Changing a minibinder against a clostridial CRISPR-associated protein

An arginine on a strand of the target, a CRISPR-associated protein from Clostridia, met the binder in two ways: its backbone hydrogen-bonded to the binder's first strand, and its side chain formed a salt bridge with a glutamate there. The binder was a minibinder of 94 residues. All structures and effects on binding described here were computed, not measured, and may be mistaken.

Target sequence: MRQAFLLFSHQLTKSQQDELENKFKVDKIIYLPSDLQSIWSNVPPELPSIKDYLEEIFCWLKEHSKPNDIVLVQGEFGAVFLTANFCIKEGLVPIYSTTRRDVAETILDDETIQTKRNFIHVRFREFEKWD

Starting binder: MVEYELRMKVEGYSVTAIIPPLPQNLVNYEFNIESKEGSRFVVNLLYTVDGELKKLLFYKVKEVKEVSKEEVIRIAEKAFARAVRNGLGPSFFR

The two are predicted to dock like this:
């Protein structure tokens, strides 16, 4: 049985779920609890170090994961880097979604400027070690 | 996967709202608020898609002129109401 933990700020699409199940042989998909989701999705840009900020997520992953489990790591660049390294150290398999970006901008009736960013999933890719 | 951004002026504050839907029927509203004097704040409002506020976070990023937390949250609430009027309230993300 292989689990996939989602450190991810979006709902999985059907195609993403199919890819995890069929190509990565995932049997169980696990979203973060709401309080941990908030931590992952709201990394403060003003913090000079985020290791302590993310510690509860790392503890939770250690408690619930097994070697060879998948972790989808998608989010703030510094958090992603730190978490991918944590996963590799713990024998977990960190992956990320590659995307094509589509952007539309609209000026609304009250002069609010709305930007809609559509991130179109292409594939999951494993984080690679250089050596 | 779609992320919305709103840029607006609220009572002289420049407000940028970043609104991703999240898993488990949640939506986060991140308000980046800048005063005329250049003070900057972040307010995060985490809602369920049913409209329940689950969490409020406040960060003071830079303070040029003193602005109370209560004033900044009031501005964020007005920006949230404007997002709702423009069709981007929590239920839109169901």
């Amino acid at each position: 049985m292989r689990q996939a933990f989602l450190l991810f700020s979006h709902q999985l699409t059907k195609s993403q779920q199919d890819e995890l199940e069929n190509k990565f042989k995932v049997d169980k998909i696990i979203y973060l609890p709401s309080d941990l989701q908030s931590i992952w999705s709201n990394v403060p840009p003003e913090l000079p170090s985020i290791k302590d900020y993310l510690e509860e997520i790392f503890c939770w992953l250690k408690e619930h994961s097994k070697p060879n489990d998948i972790v989808l790591v998608q989010g703030e660049f510094g958090a992603v880097f730190l978490t991918a390294n944590f996963c590799i150290k713990e024998g977990l398999v960190p992956i990320y979604s590659t995307t094509r970006r589509d952007v539309a901008e609209t000026i609304l009736d009250d002069e609010t400027i709305q930007t809609k960013r559509n991130f179109i999933h292409v594939r999951f890719r494993e984080f690679e070690k250089w050596d | 996967m779609v992320e919305y951004e709103l840029r607006m002026k609220v009572e002289g504050y420049s407000v940028t709202a970043i609104i991703p839907p999240l898993p488990q029927n949640l939506v986060n509203y991140e308000f980046n608020i800048e005063s005329k004097e250049g003070s900057r704040f972040v307010v995060n409002l985490l809602y369920t898609v049913d409209g329940e506020l689950k969490k409020l976070l406040f960060y003071k990023v830079k303070e040029v002129k003193e602005v109370s937390k209560e004033e900044v949250i009031r501005i964020a609430e007005k920006a949230f109401a404007r997002a709702v009027r423009n069709g981007l309230g929590p239920s839109f993300f169901r």

The binder's first strand paired with a target strand, with backbone hydrogen bonds from binder M1, E3, E5 and R7 to target F119, R117, T115 and I113, respectively. Binder L22, P23 and N28 met a second patch, around target S9, H10 and N42, while the binder's helix reached target D110. Each mutant was built on and compared with the reference, the best design so far, initially the starting binder.

The first mutant combined E5K and Q24F, and predicted binding stayed about the same. On the first strand, K5 kept the backbone bond to target T115 but replaced the salt bridge to target R117 with a nearby like charge. Binder E3 took up a bridge to that arginine, which may have compensated. In a loop, F24 still lay against target Y31 but lost glutamine's hydrogen bond to the backbone of target L32. Neither change was kept.

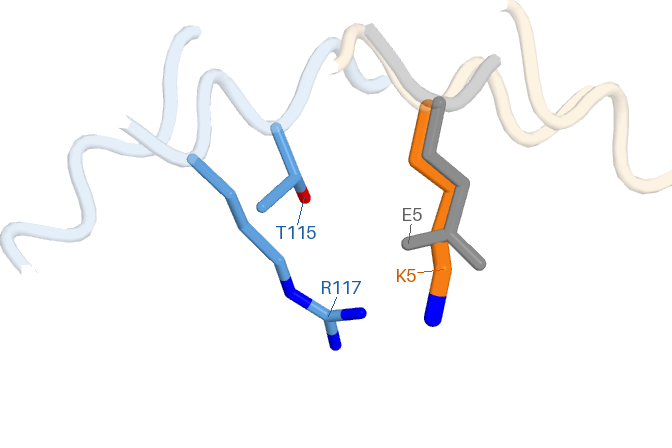
E5K beside target T115 and R117, with the old side chain gray, the new one orange and target residues blue. Dashes in these pictures mark polar contacts in a single prediction; the text counts only contacts that most of the models share.

L57H, on the binder's fifth strand, made no appreciable difference to the modelled interaction. Neither leucine nor histidine touched the target consistently, although binder P23 lost its contact with target S9. Leucine stayed.

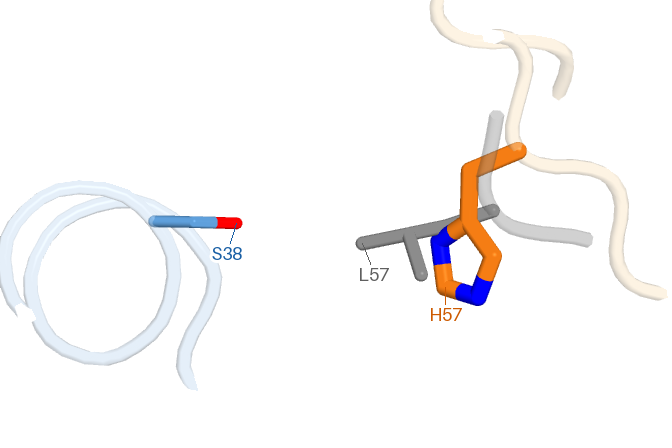
L57H with target S38.

With N44T, on the fourth strand, the prediction was again level. Asparagine and threonine, both small and polar, only grazed target N42, and the starting binder remained the reference.

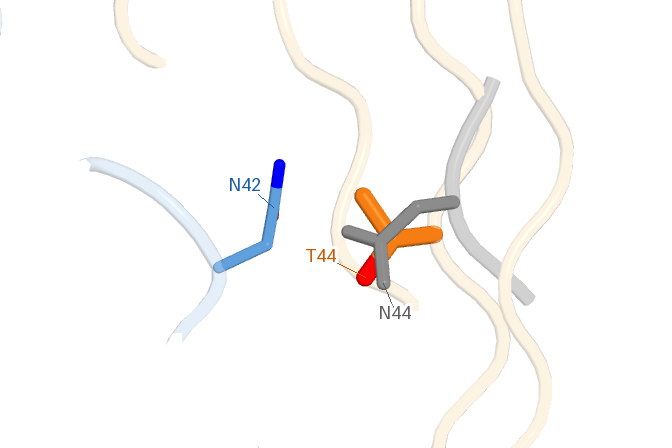
N44T with target N42.

The loop change N25D brought a predicted gain. Neither residue made a lasting contact with the target, but binder E3 gained a salt bridge to target R117. The added negative charge may have acted indirectly; local contacts did not explain the result. D25 was carried forward.

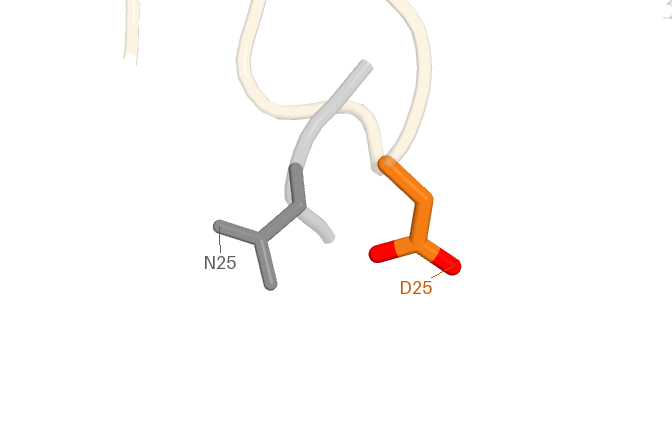
N25D, with the old binder laid onto the new pose and no target residue near enough to draw.

E3Y and L6Q were made together on the first strand, and the modelled interaction got weaker. Y3 kept the backbone bond to target R117 and rested against target F119, but gave up the salt bridge. Q6 preserved leucine's contacts with target T112 and Q114 and added a hydrogen bond to the latter. The lost charge pair was a plausible cause, though the changes were not tested separately. Both were dropped.

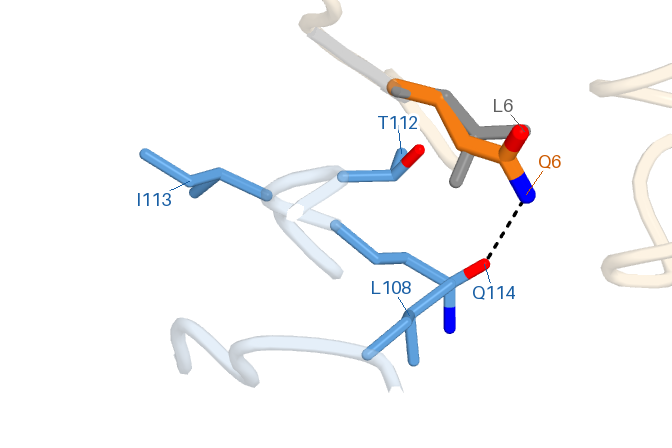
L6Q among target L108, T112, I113 and Q114.

K55H left predicted binding essentially unchanged. This fifth-strand position had no persistent contact with the target as either lysine or histidine, and the reference kept its lysine.

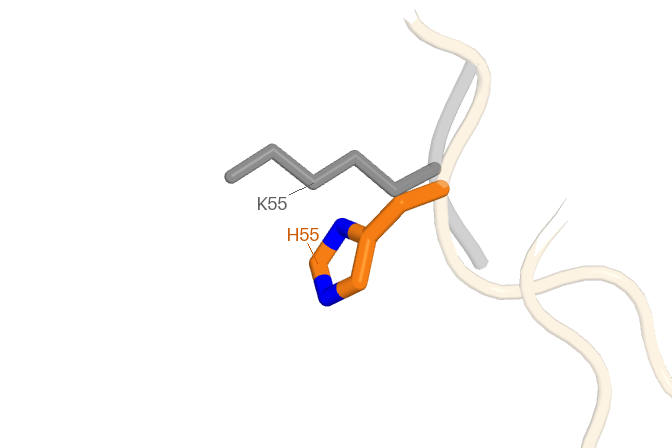
K55H, with no target residue close enough to show.

Pairing L6D with the second-strand change P21A produced a large predicted loss. In the reference, binder L6 lay against target T112 and Q114, while P21 only brushed target H10. The mutant could not be placed reliably on the target, so its contacts were unknown. Aspartate is costly to withdraw from water, which might have made it a poor substitute for a packed leucine. The reference stood.

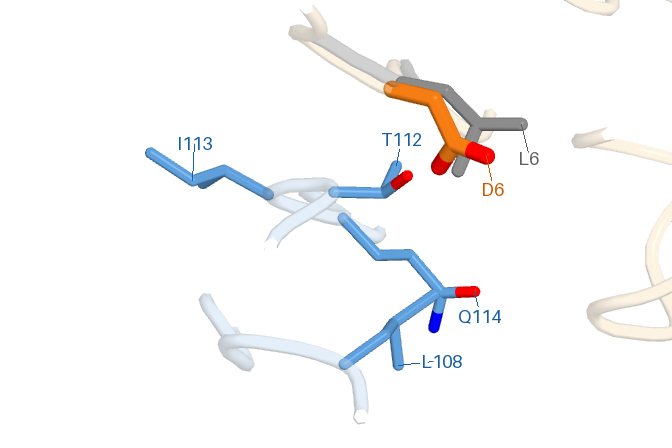
L6D laid onto the earlier design's pose, with target L108, T112, I113 and Q114.

L6D was then combined with K55H, giving a predicted loss. Again no dependable binding arrangement emerged. Because K55H alone had been neutral on this reference, suspicion fell on the aspartate, whose charge may have been unwelcome beside target T112 and Q114. The pair was discarded.

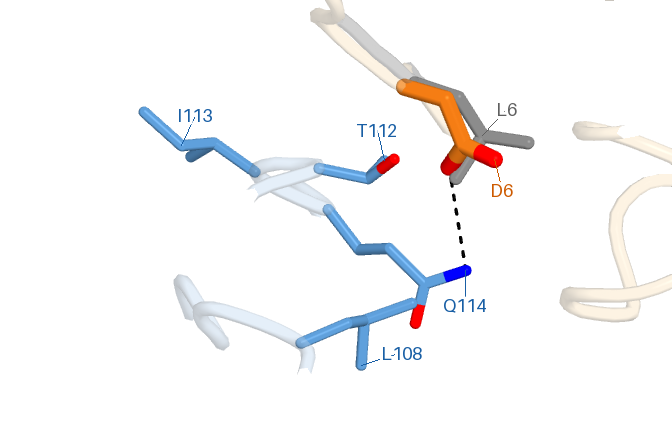
L6D with target L108, T112, I113 and Q114.

The modelled interaction weakened with V2Y and P23L. On the first strand, tyrosine touched target K116 and N118 just as valine had. On the second, proline had sat against target S9 and H10, whereas leucine only skimmed target S9 and S41. Binder R82 also lost its hydrogen bond to the backbone of target D110. Proline's compact ring may have fitted this patch better, but the tyrosine could also have contributed. Neither was retained.

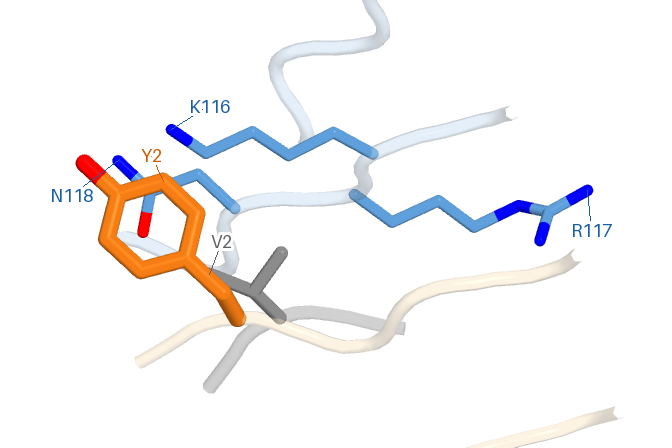
V2Y beside target K116, R117 and N118.

V2F with E3D made the modelled interaction much weaker. Binder V2 had touched target K116 and N118, and E3 had held target R117 through both backbone and side chain; the mutant's placement was too uncertain to read. Aspartate keeps glutamate's charge with less reach, and phenylalanine adds bulk, so either might have disturbed the strand pairing. The reference was unchanged.

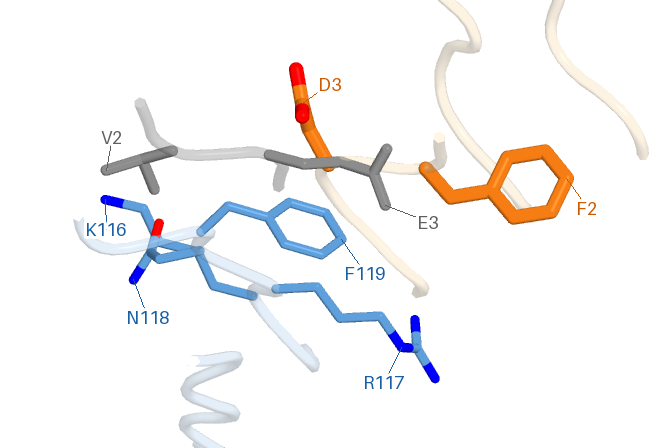
E3D and V2F with target K116, R117, N118 and F119.

M1V and L6N, both on the first strand, gave a large predicted loss and were set aside. Binder M1 had leaned on target H10 and bonded to the backbone of target F119, while L6 had met target T112 and Q114. No trustworthy pose was found for the mutant. Short, branched valine may have lacked methionine's reach, but this mutant alone could not apportion the loss.

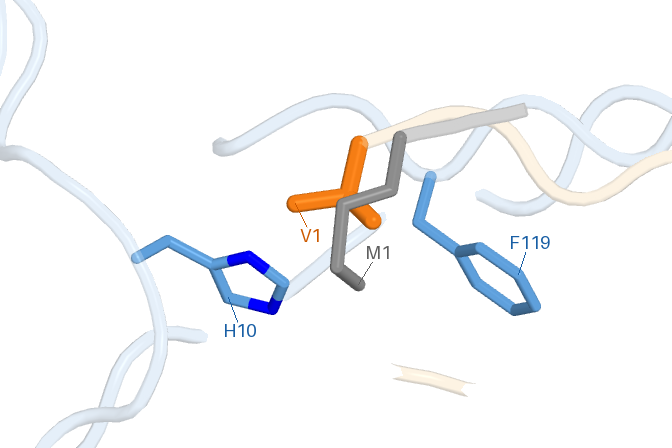
M1V with target H10 and F119.

P21A and N44V together yielded a large predicted gain. Binder A21 only brushed target S9 and H10, but V44 settled against target N42, where asparagine had made no stable contact in the reference. Binder M1 gained packing with target F8, and L22 with target S9 and S41, although V2 left target N118 and E3 lost its salt bridge. Valine suits strands and offers a nonpolar surface that the earlier threonine partly lacked, while removing proline may have let the second strand adjust. Neither change could be credited alone, and both entered the reference.

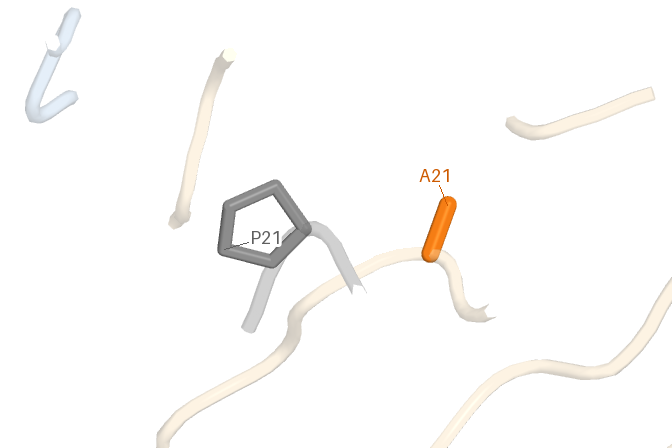
P21A, with the old binder laid onto the new pose and no target residue within drawing distance.

With K55H and L57Q on the fifth strand, the modelled interaction became much weaker. By now binder K55 lightly touched target S38 and L57 rested on target N42, and neither replacement held a contact. Binder N28 and V44 also lost hold of target N42, and M1 of target F8. Histidine had been tolerated at either position earlier, when neither engaged the target, so L57 may have become important once the packing around target N42 formed. Both changes were rejected.

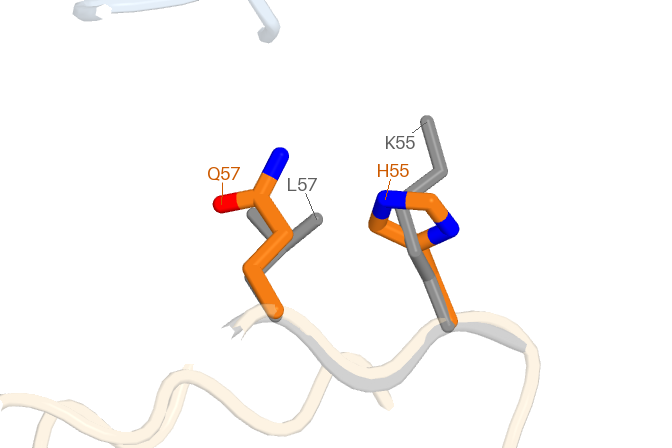
L57Q and K55H, with the old binder laid onto the new pose and no target residue near enough to draw.

E3N alone caused a large predicted loss. Glutamate had bonded to the backbone of target R117 and lain against target F119; with asparagine, the complex could not be modelled with confidence. Since this reference had no salt bridge at binder position 3, side-chain length may have mattered as well as charge, a reading consistent with the earlier mutant containing E3D. Glutamate stayed.

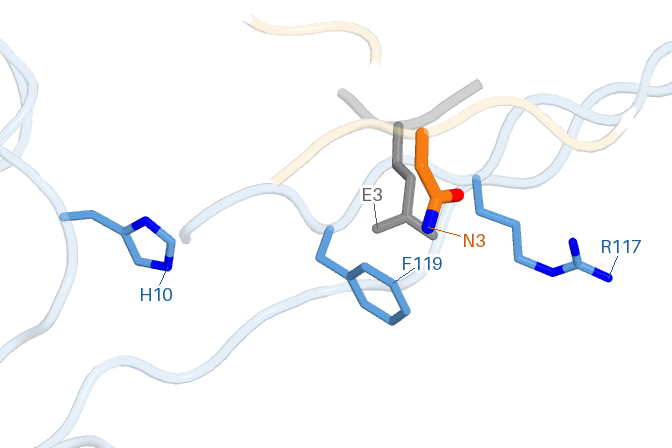
E3N with target H10, R117 and F119.

P20K, on the second strand, strengthened the modelled interaction. Proline had grazed target S9 and H10, and lysine grazed only the serine. Elsewhere, binder E3 gained a hydrogen bond to target H10, while Y59 lost one to the backbone of target N42 and R82 lost packing against target D110. With so little direct contact, the benefit may have come from a backbone adjustment. K20 joined the reference.

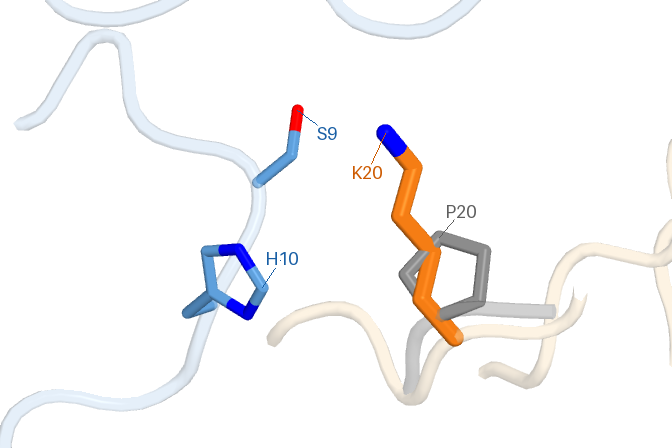
P20K beside target S9 and H10.

Combining E5Y with the third-strand change N28E led to a large predicted loss, and neither was kept. Binder E5 had formed a salt bridge with target R117, and N28 a hydrogen bond with target N42. The mutant had no reliable placement to compare. As E5K had been tolerated in an earlier pair, loss of the acid need not have been the cause; tyrosine's bulk or the new charge at position 28 were also candidates.

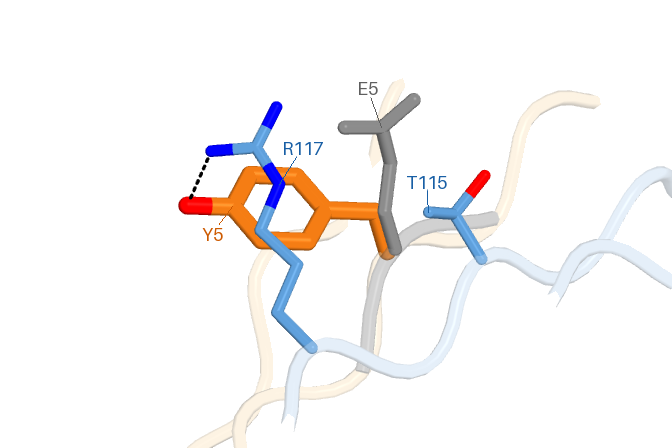
E5Y with target T115 and R117.

R7K and L22H greatly weakened the modelled interaction. Binder K7 retained the backbone bond to target I113 but lost arginine's packing there and its salt bridge to target E105. Binder H22 touched target S9 but no longer S41. Binder E3 also let go of target H10, while K55 gained a salt bridge to target D35. Lysine lacks arginine's reach and flat tip, and histidine is more polar than leucine, so either could have contributed. The reference stayed as it was.

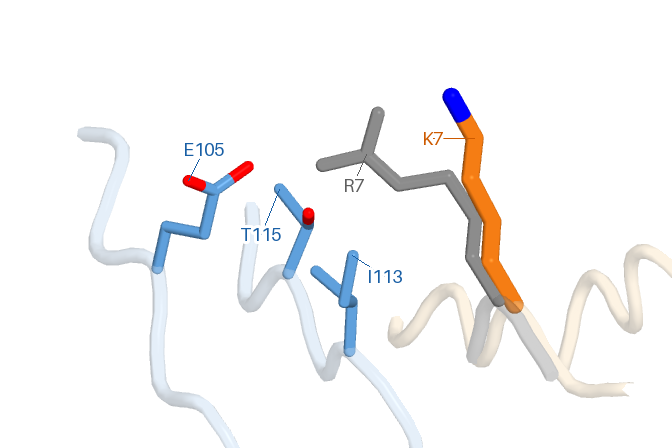
R7K with target E105, I113 and T115.

L6N together with K55E gave a predicted gain. Binder N6 stayed against target T112 and exchanged packing on target Q114 for a hydrogen bond. Binder E55 likewise hydrogen-bonded to target S38, where lysine had simply rested, while M8 lost contact with target T112. Both new side chains offered polar partners to polar target residues, which may explain the gain, though their shares were unknown. The result also suggested that M1V, or the different background, lay behind the earlier loss involving L6N. Both changes were adopted.

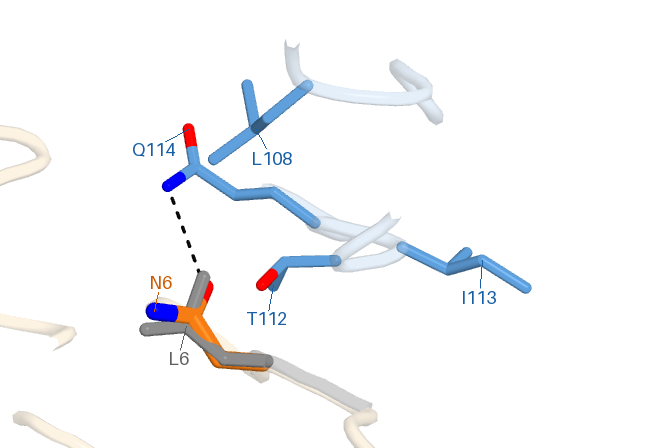
L6N among target L108, T112, I113 and Q114.

That mutant was the best design overall, carrying L6N, P20K, P21A, N25D, N44V and K55E. Its interface was modelled with confidence, and it showed a large predicted gain over the starting binder.

Final binder: MVEYENRMKVEGYSVTAIIKALPQDLVNYEFNIESKEGSRFVVVLLYTVDGELKELLFYKVKEVKEVSKEEVIRIAEKAFARAVRNGLGPSFFR

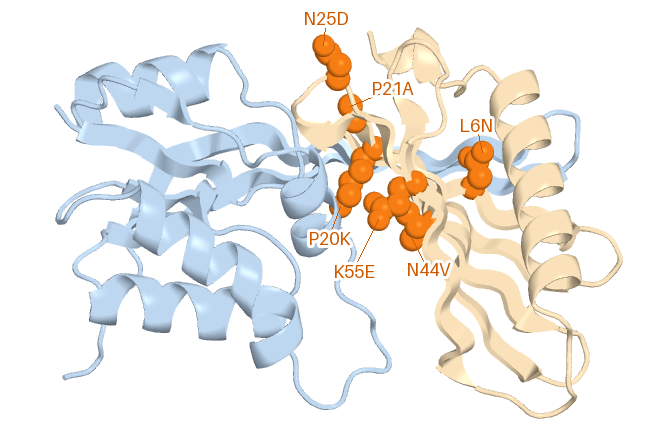
The whole final complex, with the target pale blue, the binder pale orange and side chains that differ from the start as orange spheres.

Against this target, the predictions favored a binder strand paired with target I113 through F119. Along it they favored a long nonpolar methionine at binder position 1, glutamate at 3 beside target H10 and F119, and arginine at 7 reaching target E105. Glutamate at binder position 5 paired with target R117, though lysine was tolerated in one combination. Position 6 accommodated an uncharged leucine or, alongside E55, asparagine.

At the second patch, the favored design set binder L22 and P23 against the surface around target S9 and H10, and surrounded target N42 with a hydrogen-bonding N28 and nonpolar V44 and L57. It offered target S38 a hydrogen-bond acceptor at binder position 55, and had no proline at 20 or 21 and an aspartate at 25. Binder Y59 on target P44 and E46, and binder R82 and N86 at target D110, completed the main contacts but were never varied.

The predictions argued most directly against asparagine at binder position 3 and aspartate at 6. They also disfavored mutants with aromatic residues at 2, 3 or 5, or with replacements of M1, R7, L22, P23, N28 or an engaged L57, although each of those warnings came from paired changes.